Mutation trials on an antibody Fv against a nuclear transport factor 2 family protein

The site on this gammaproteobacterial nuclear transport factor 2 family protein posed a problem of mixed chemistry. Acidic side chains were spread over helix, strand and loop, interspersed with basic and aliphatic ones, and a binder had to cover them without burying unpaired charges. All structures and outcomes here were computed, not measured.

Target sequence: MTSNNALIESFKCGYQDLLKTDCSQLDLFYAQDLLFKDPIHEIRGLVALEDYLINLSSELQECRFEYLDQLISDQAAYIKWVMHFRHPKLGSKLIDVRGVSHLKWTDKIDFHEDFYDMGAMLYEQVPLIGSVTQWLKQRLAN

Starting Fv: VH: QVQLVQSGAEVKKPGSSVKVSCKVSGGSFNRYYTNWVRQAPGQGLEWMGRIIARFGKINYAQKFQGRVTITADESTSTAYMELSSLRSEDTAVYYCARSWGIAALDIWGQGTMVTVSS VL: DIQMTQSPSSLSASVGDRVTITCQASQDIYDYLNWYQHKPGKAPNLLISDADTLETGVPSRFSGSGSGTHFTFTISSLQPEDIATYYCQHQVDGSSGTFGQGTKLEIK

Predicted complex (target, then binder):
């Protein structure tokens, strides 16, 4: 690896706008046998991840990542971001979800775990459930 | 090279149906949308709908909802568009075109002339 | 559905002129707007993707700009081979892909 920064910049560029991502080029920064995880998914292998991302992007009207901060070590990185997305079944409004990607690599990224606010992403967008979730968040913050 | 090859021209009577095929060669079929676009004489381009075979997802333009049926056969890498209850104003050149998600229509078929006349 | 309003509907200009065509979307489509050239007897040809990205092999006299709801397409110096109808288009709403009405370009 000529630079861990180059690998991470390739990753960030590939994900900056999910709807523009050519999933056939994800092997530029992902290993074929990568493990991808988030709060509700576990996906093994690049082909399965490509299918997941293609299907996800086909449901969205907008999905962009704003990168806020990062920590990069020799074989791991943490990237803090805000995801901006619209979904027609969620009212076609712009929704912001904060999260962190934890990446590991030997040569290419072979581990990717996302941590994000599921309440903001899913529960708060449902009319009745969202009101309860917001009320609870406000009470706990006080 | 990726190519989209469409079935040949058709002449149809009002009230009948037409089914146009679009075969994809030289690249992936099932992970791309196949879109259908038509142009009647003297008119602009008109998007009709699309299908992504891998996930069975189909979208129709509101104007054609109920008259158009879009299907795909992964084993032959072929998409189909069937337009029913044909009228003279359905006389047009019908194109297929591919897209990656919501990206541009980057590769187009050669077009299929459908003429609706008595 | 997100509607596209394209103007002008037709345009006549001289070789060497700067030509500008506009499209307006009824809702915010960010930069997901494409421009196509369509000549009689041929399939449409993609010129510009994502508002401003020139496709490979397309002459540099073609350009696009804009975001949100307002977009422009420009030919910096009109050539005789540019006679065609030009369309803007988006696919943002999964229930429609909408073309503008088209701009028929002719040479004086």
């Amino acid at each position: 690896m000529t630079s861990n920064n180059a690998l991470i910049e390739s990753f960030k560029c590939g994900y900056q706008d999910l709807l523009k991502t050519d999933c056939s080029q994800l092997d530029l920064f992902y290993a074929q046998d990568l493990l991808f995880k988030d709060p509700i998914h576990e996906i093994r292998g690049l082909v399965a991840l490509e299918d997941y991302l293609i299907n996800l992007s086909s449901e969205l009207q907008e999905c962009r990542f704003e990168y806020l901060d990062q920590l990069i070590s020799d074989q791991a990185a943490y990237i803090k971001w805000v995801m901006h997305f619209r979904h027609p079944k969620l009212g076609s409004k712009l929704i912001d979800v904060r999260g962190v990607s934890h990446l590991k690599w030997t040569d290419k990224i072979d581990f990717h775990e996302d941590f994000y606010d599921m309440g903001a992403m899913l529960y708060e967008q449902v009319p009745l459930i969202g009101s309860v979730t917001q009320w609870l968040k406000q009470r706990l913050a006080n | 090279q990726v190519q989209l090859v469409q079935s040949g021209a058709e002449v149809k009577k009002p009230g009948s149906s037409v089914k146009v095929s679009c075969k994809v060669s030289g690249g992936s079929f099932n992970r791309y949308y196949t879109n259908w676009v038509r142009q009647a004489p003297g008119q602009g381009l008109e998007w009709m709908g699309r299908i992504i075979a891998r996930f069975g997802k189909i979208n129709y333009a509101q104007k054609f909802q109920g008259r158009v049926t879009i299907t795909a056969d992964e084993s032959t890498s072929t998409a189909y568009m069937e337009l029913s209850s044909l009228r003279s104003e359905d006389t047009a050149v019908y194109y297929c075109a591919r897209s990656w998600g919501i990206a541009a229509l980057d590769i187009w078929g050669q077009g299929t002339m459908v003429t609706v006349s008595s | 559905d997100i509607q596209m309003t394209q103007s002008p509907s037709s345009l006549s200009a001289s070789v060497g002129d700067r030509v500008t065509i506009t499209c307006q979307a009824s809702q915010d489509i960010y930069d997901y707007l494409n421009w196509y050239q369509h000549k009689p007897g041929k399939a449409p040809n993609l010129l510009i993707s994502d508002a401003d990205t020139l496709e490979t092999g397309v002459p540099s006299r073609f350009s696009g700009s804009g975001s949100g709801t307002h977009f422009t397409f420009t030919i910096s110096s009109l050539q005789p081979e540019d006679i065609a109808t030009y369309y803007c288009q988006h696919q943002v709403d999964g229930s429609s892909g909408t073309f503008g009405q088209g701009t028929k370009l002719e040479i004086k």

Binder residues carry H: or L: for the heavy or light chain, and target residues have no prefix. Numbering is sequential along each chain.

1. L:E55Q changed a CDR-L2 glutamate that had no lasting contact with the target. With this mutation, the Fv was predicted to bind more strongly. The glutamine made no lasting contact either, so the contacts did not explain the gain, although shedding negative charge may have suited the acidic site. L:E55Q entered the parent sequence.

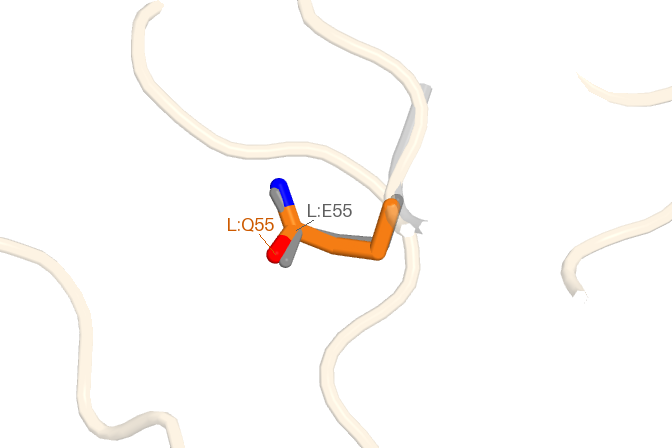
L:E55Q is shown with the old side chain gray and the new one orange; target residues, blue in other close-ups, are too distant to appear. Only one of the repeated predictions is pictured each time, with dashes for its possible hydrogen bonds; only those that persist from model to model count as bonds in the text.

2. L:D93N replaced a CDR-L3 aspartate that grazed Q61. As a result, predicted affinity decreased. The asparagine hydrogen-bonded to the S57 and L60 backbones and rested against S58 and L60. Contacts appeared elsewhere with K20, T21 and E62, but H:R31 and H:K57 lost their bonds to the V47 and N55 backbones, and H:Y33 left S58. Those losses along the helix may have outweighed the gains. The parent sequence was kept.

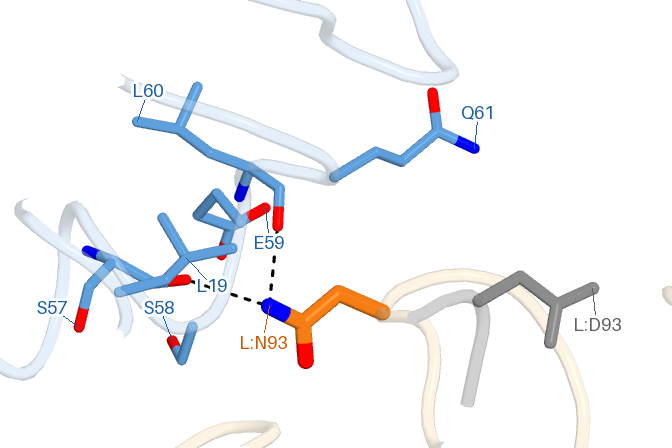
L:D93N is shown beside S57, S58, L60 and Q61.

3. H:F55N, L:Y30F and L:Y32F were made together. In CDR-H2, H:F55 had lain against D51, I54 and N55. In CDR-L1, L:Y30 had touched R64, while L:Y32 had hydrogen-bonded to D17 and nestled among D17, L19, K20 and E62. The combination appeared highly detrimental to predicted binding. No reliable pose emerged. Losing the H:F55 ring or the L:Y32 hydroxyl was a plausible cause, but the effects could not be separated, and none of the mutations was kept.

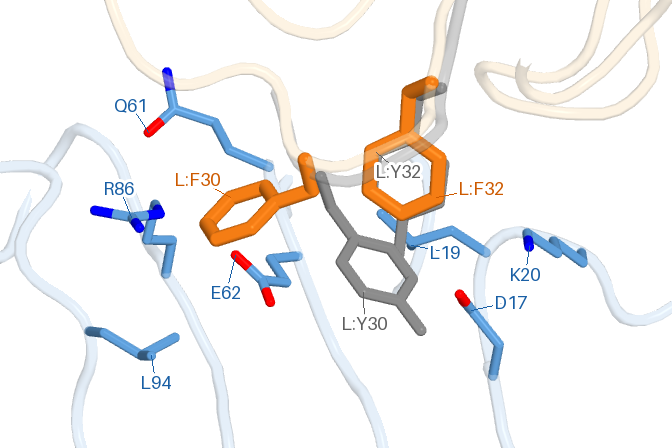
L:Y32F and L:Y30F are overlaid on the earlier pose near D17, L19, K20 and E62.

4. L:Y32M alone replaced the tyrosine that bonded to D17 and touched L19, K20 and E62. The variant's modelled engagement with the target likely faded sharply. It could not be placed with confidence. Flexible methionine probably could supply neither the ring's flat packing surface nor a hydrogen-bond donor for D17. The tyrosine stayed.

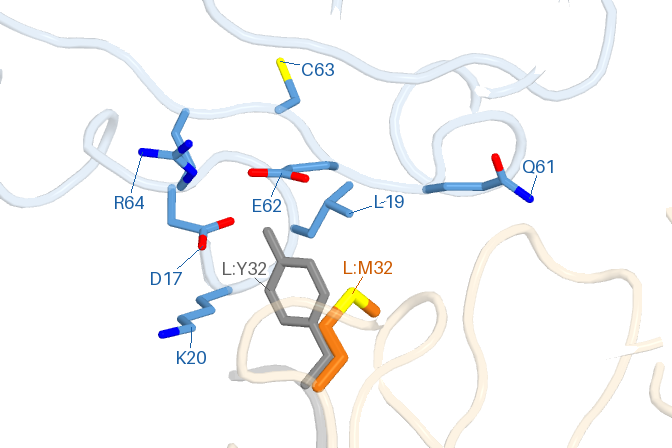
L:Y32M is overlaid on the earlier pose near D17, L19, K20 and E62.

5. L:D28K reversed the charge of a CDR-L1 aspartate that formed a salt bridge with R86. It left the Fv a far weaker predicted binder, with no dependable binding geometry. Repulsion between the lysine and R86 was a reasonable inference, and the mutation was dropped.

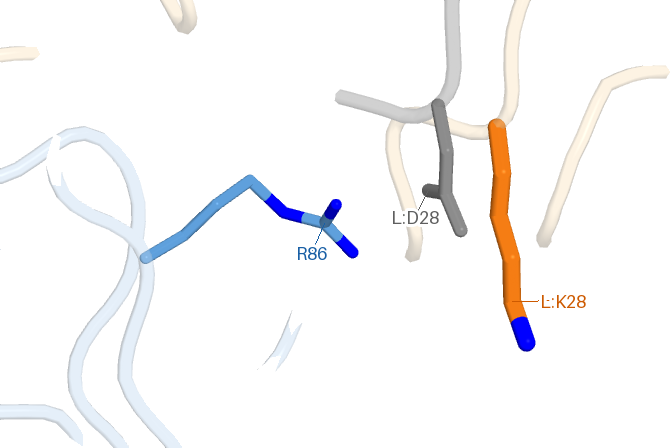
L:D28K is shown beside R86.

6. H:I52L, H:I102A and L:D93N were combined. H:I52 in CDR-H2 had brushed I54, H:I102 in CDR-H3 had leaned on L19, and L:D93 had grazed Q61. Note: this set was expected to strengthen the complex. H:L52 lightly touched I54 and S58, H:A102 kept the L19 contact and added a backbone-to-backbone hydrogen bond with it, and L:N93 again bonded to the S57 and L60 backbones. H:W100 gained contact with T21, while H:Y33 left S58 and the L:D28 salt bridge opened. The smaller alanine may have let CDR-H3 settle closer. Since L:D93N alone had been unfavorable, context seemed to matter, but no single mutation could be credited. All three entered the parent sequence.

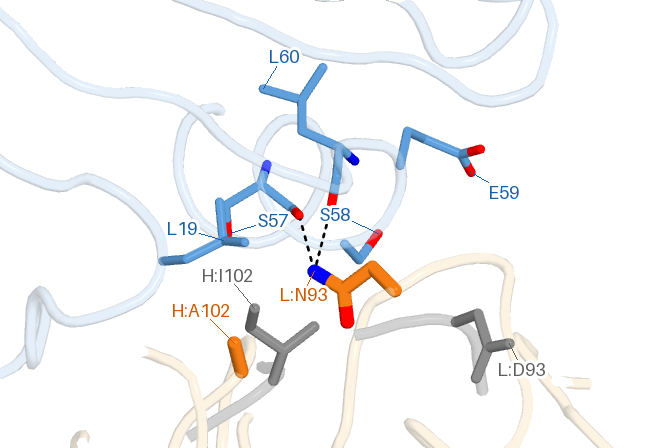
L:D93N and H:I102A are shown near L19, S57, S58 and L60, with the old binder overlaid on the new pose.

7. L:D50N neutralized a CDR-L2 aspartate lying against K20. So mutated, the Fv was predicted to bind about as strongly. The asparagine still touched K20, and packing appeared between H:K57 and E59 and between L:N93 and L60. Negative charge here seemed dispensable, despite the neighboring lysine. The parent sequence stood.

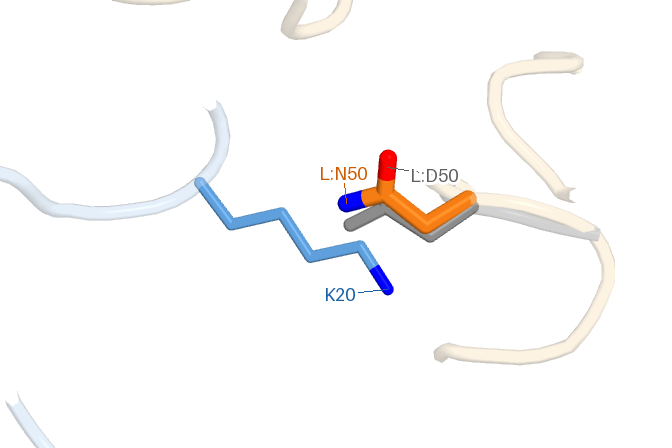
L:D50N is shown beside K20.

8. L:D50Y put an aromatic ring in place of the same aspartate next to K20. As a result, computed affinity increased. The tyrosine packed against K20 and hydrogen-bonded to its backbone. H:W100 also gained a bond to that backbone, and H:Y32 gained one to S24. Tyrosine probably reached farther than aspartate or asparagine and helped seat this target loop against both chains. L:D50Y was carried forward.

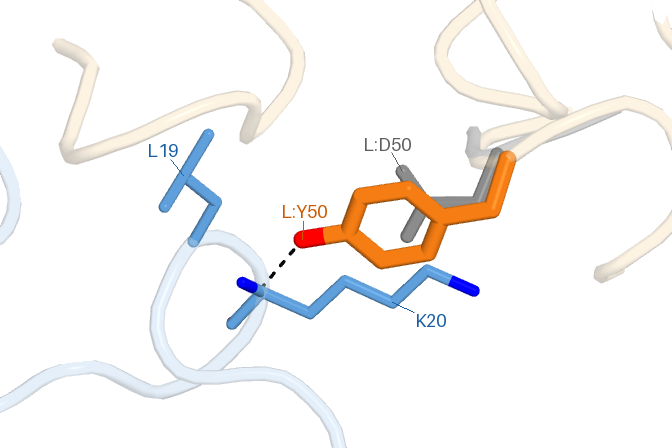
L:D50Y is shown beside L19 and K20.

9. H:R31P replaced a CDR-H1 arginine that formed salt bridges with E50 and D51, bonded to the V47 backbone and touched S24 and I54. The mutation appeared severely detrimental to modelled binding, and no trustworthy pose was found. Proline offered no partner for the helix carboxylates, and its rigid backbone may also have distorted the loop. The arginine was retained.

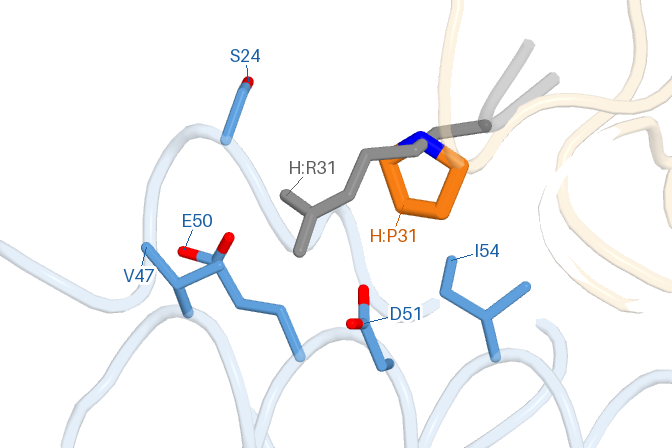
H:R31P is shown with S24, V47, E50, D51 and I54.

10. L:G97A added a methyl group to a CDR-L3 glycine with no persistent target contact. The variant's predicted engagement likely remained steady. The alanine also stayed off the target, presumably accommodated without disturbing the interface. It was not adopted.

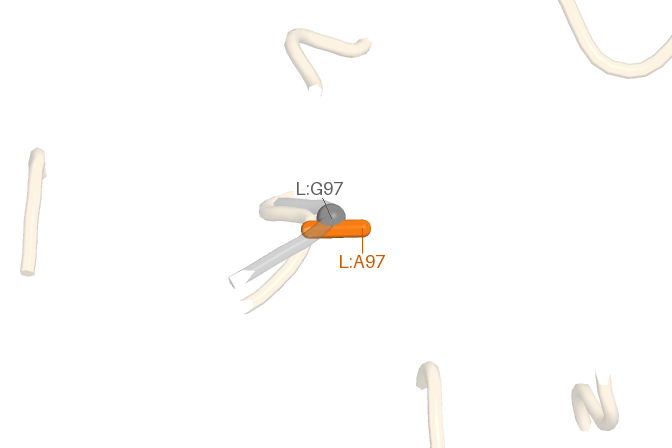
L:G97A is shown with no target residue near enough to draw.

11. H:Y32N shortened a CDR-H1 tyrosine that lay on D22 and hydrogen-bonded to D22 and S24. It left the Fv a weaker predicted binder. The asparagine held no stable contact, and H:W100 lost its bond to the K20 backbone. Although polar, asparagine was probably too short to reach the target loop. The parent sequence was unchanged.

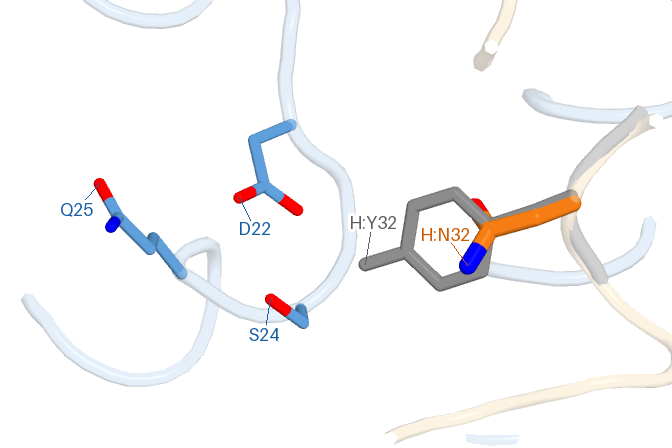
H:Y32N is shown with D22, S24 and Q25.

12. H:Y33E replaced the adjacent CDR-H1 tyrosine, which only skimmed S58. Note: this mutation was expected to leave the complex about as stable. The glutamate found no steady partner, and L:N93 lost a bond to the S58 backbone. Neither that bond nor the ring seemed to contribute much. The mutation was not kept.

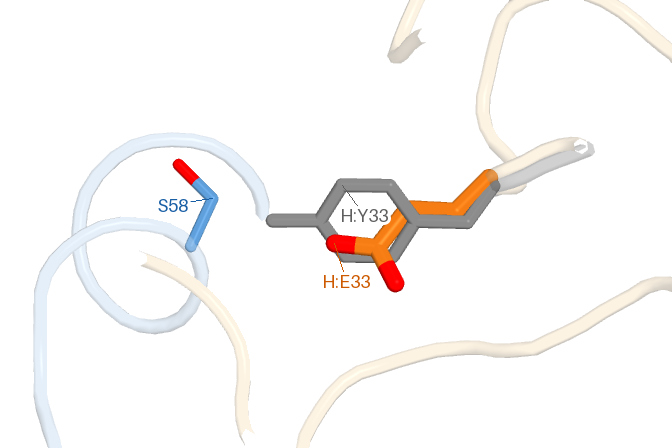
H:Y33E is shown beside S58.

13. H:L52Q, L:Y30K and L:N93W were introduced together. In the parent sequence, H:L52 now packed against I54, L:Y30 lay across E62 and R64, and L:N93 bonded to the S58 backbone while touching S58 and E59. With these mutations, the Fv was predicted to bind far less strongly. Its placement was uncertain. Tryptophan may have crowded the end of the helix, lysine may have repelled R64, or glutamine may have suited I54 poorly; the trial could not distinguish these. All were discarded.

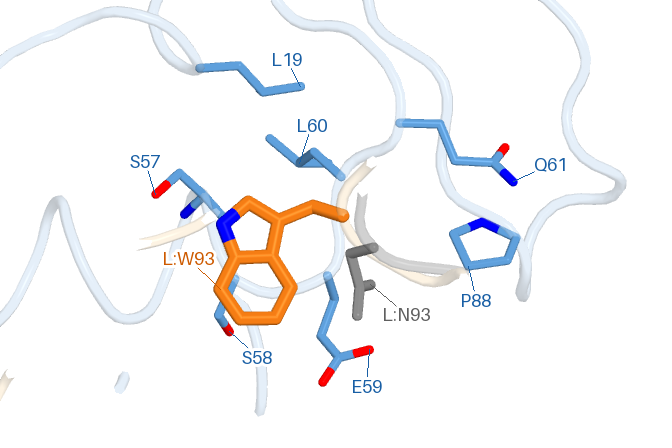
L:N93W is shown among S57, S58, E59, L60 and Q61.

14. L:Y30N exchanged the ring lying across E62 and R64 for a small amide. Following this mutation, predicted affinity roughly held. The asparagine hydrogen-bonded to E62, while L:Y32 lost its contact with that residue. The ring's packing therefore seemed replaceable. The parent sequence was retained.

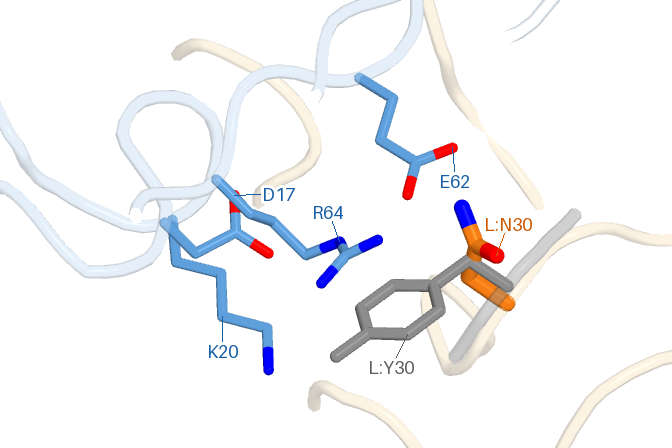
L:Y30N is shown with D17, K20, E62 and R64.

15. L:Y30T placed a short, branched side chain where the tyrosine met E62 and R64. It appeared largely inconsequential for predicted binding. The threonine scarcely reached E62, and L:Y32 again lost its E62 contact. This suggested that neither the ring nor a substitute hydrogen bond was needed here. The mutation was not carried forward.

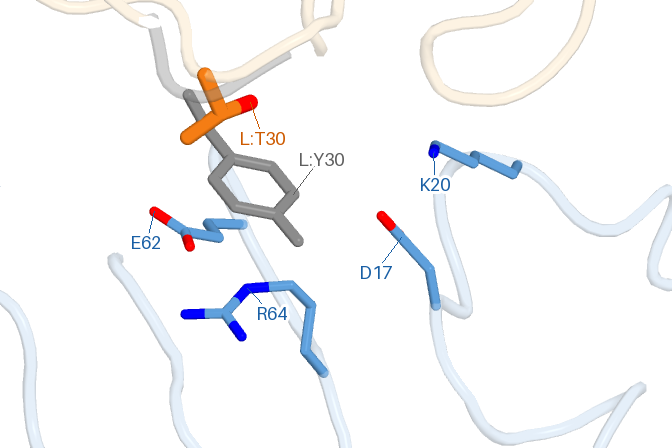
L:Y30T is shown with D17, K20, E62 and R64.

The best design was that of trial 8, carrying H:I52L, H:I102A, L:D50Y, L:E55Q and L:D93N. It was predicted to bind far better than the starting Fv, with a confidently modelled interface.

Final Fv: VH: QVQLVQSGAEVKKPGSSVKVSCKVSGGSFNRYYTNWVRQAPGQGLEWMGRILARFGKINYAQKFQGRVTITADESTSTAYMELSSLRSEDTAVYYCARSWGAAALDIWGQGTMVTVSS VL: DIQMTQSPSSLSASVGDRVTITCQASQDIYDYLNWYQHKPGKAPNLLISYADTLQTGVPSRFSGSGSGTHFTFTISSLQPEDIATYYCQHQVNGSSGTFGQGTKLEIK

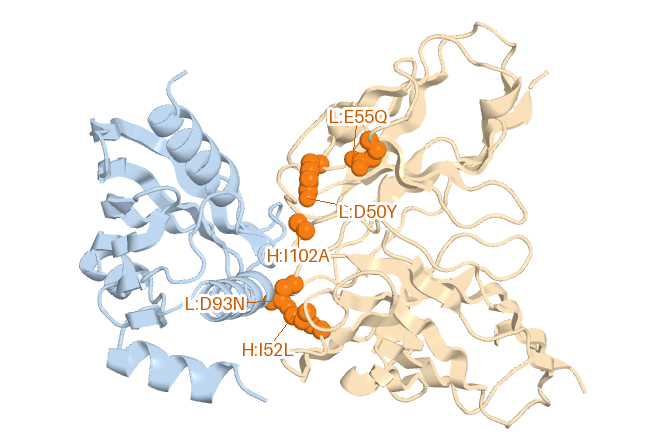
The final complex is shown with the target pale blue, the binder pale orange and the side chains that differ from the start as orange spheres.

Along the acidic helix, the predictions favored basic side chains beside hydrophobic cover for I54. H:R31 paired with E50 and D51, H:R54 with D51 and H:K57 with E59, while H:L52 and H:F55 covered I54. Of these positions, only H:R31 was tested alone. On the loop from D17 to S24, they favored aromatic residues able to hydrogen-bond: L:Y32, L:Y50, H:Y32 and the untested H:W100. A small H:A102 against L19 and an amide at L:N93 were favored only as a set with H:L52, and neutral L:Q55 was preferred without direct contact.

H:Y33, L:Y30 and L:G97 tolerated the single mutations tried. The predictions argued against proline at H:R31, replacing the rings of H:Y32 or L:Y32, and positive charge at L:D28 facing R86. Less certainly, they disfavored removing the H:F55 ring or adding bulk at L:N93.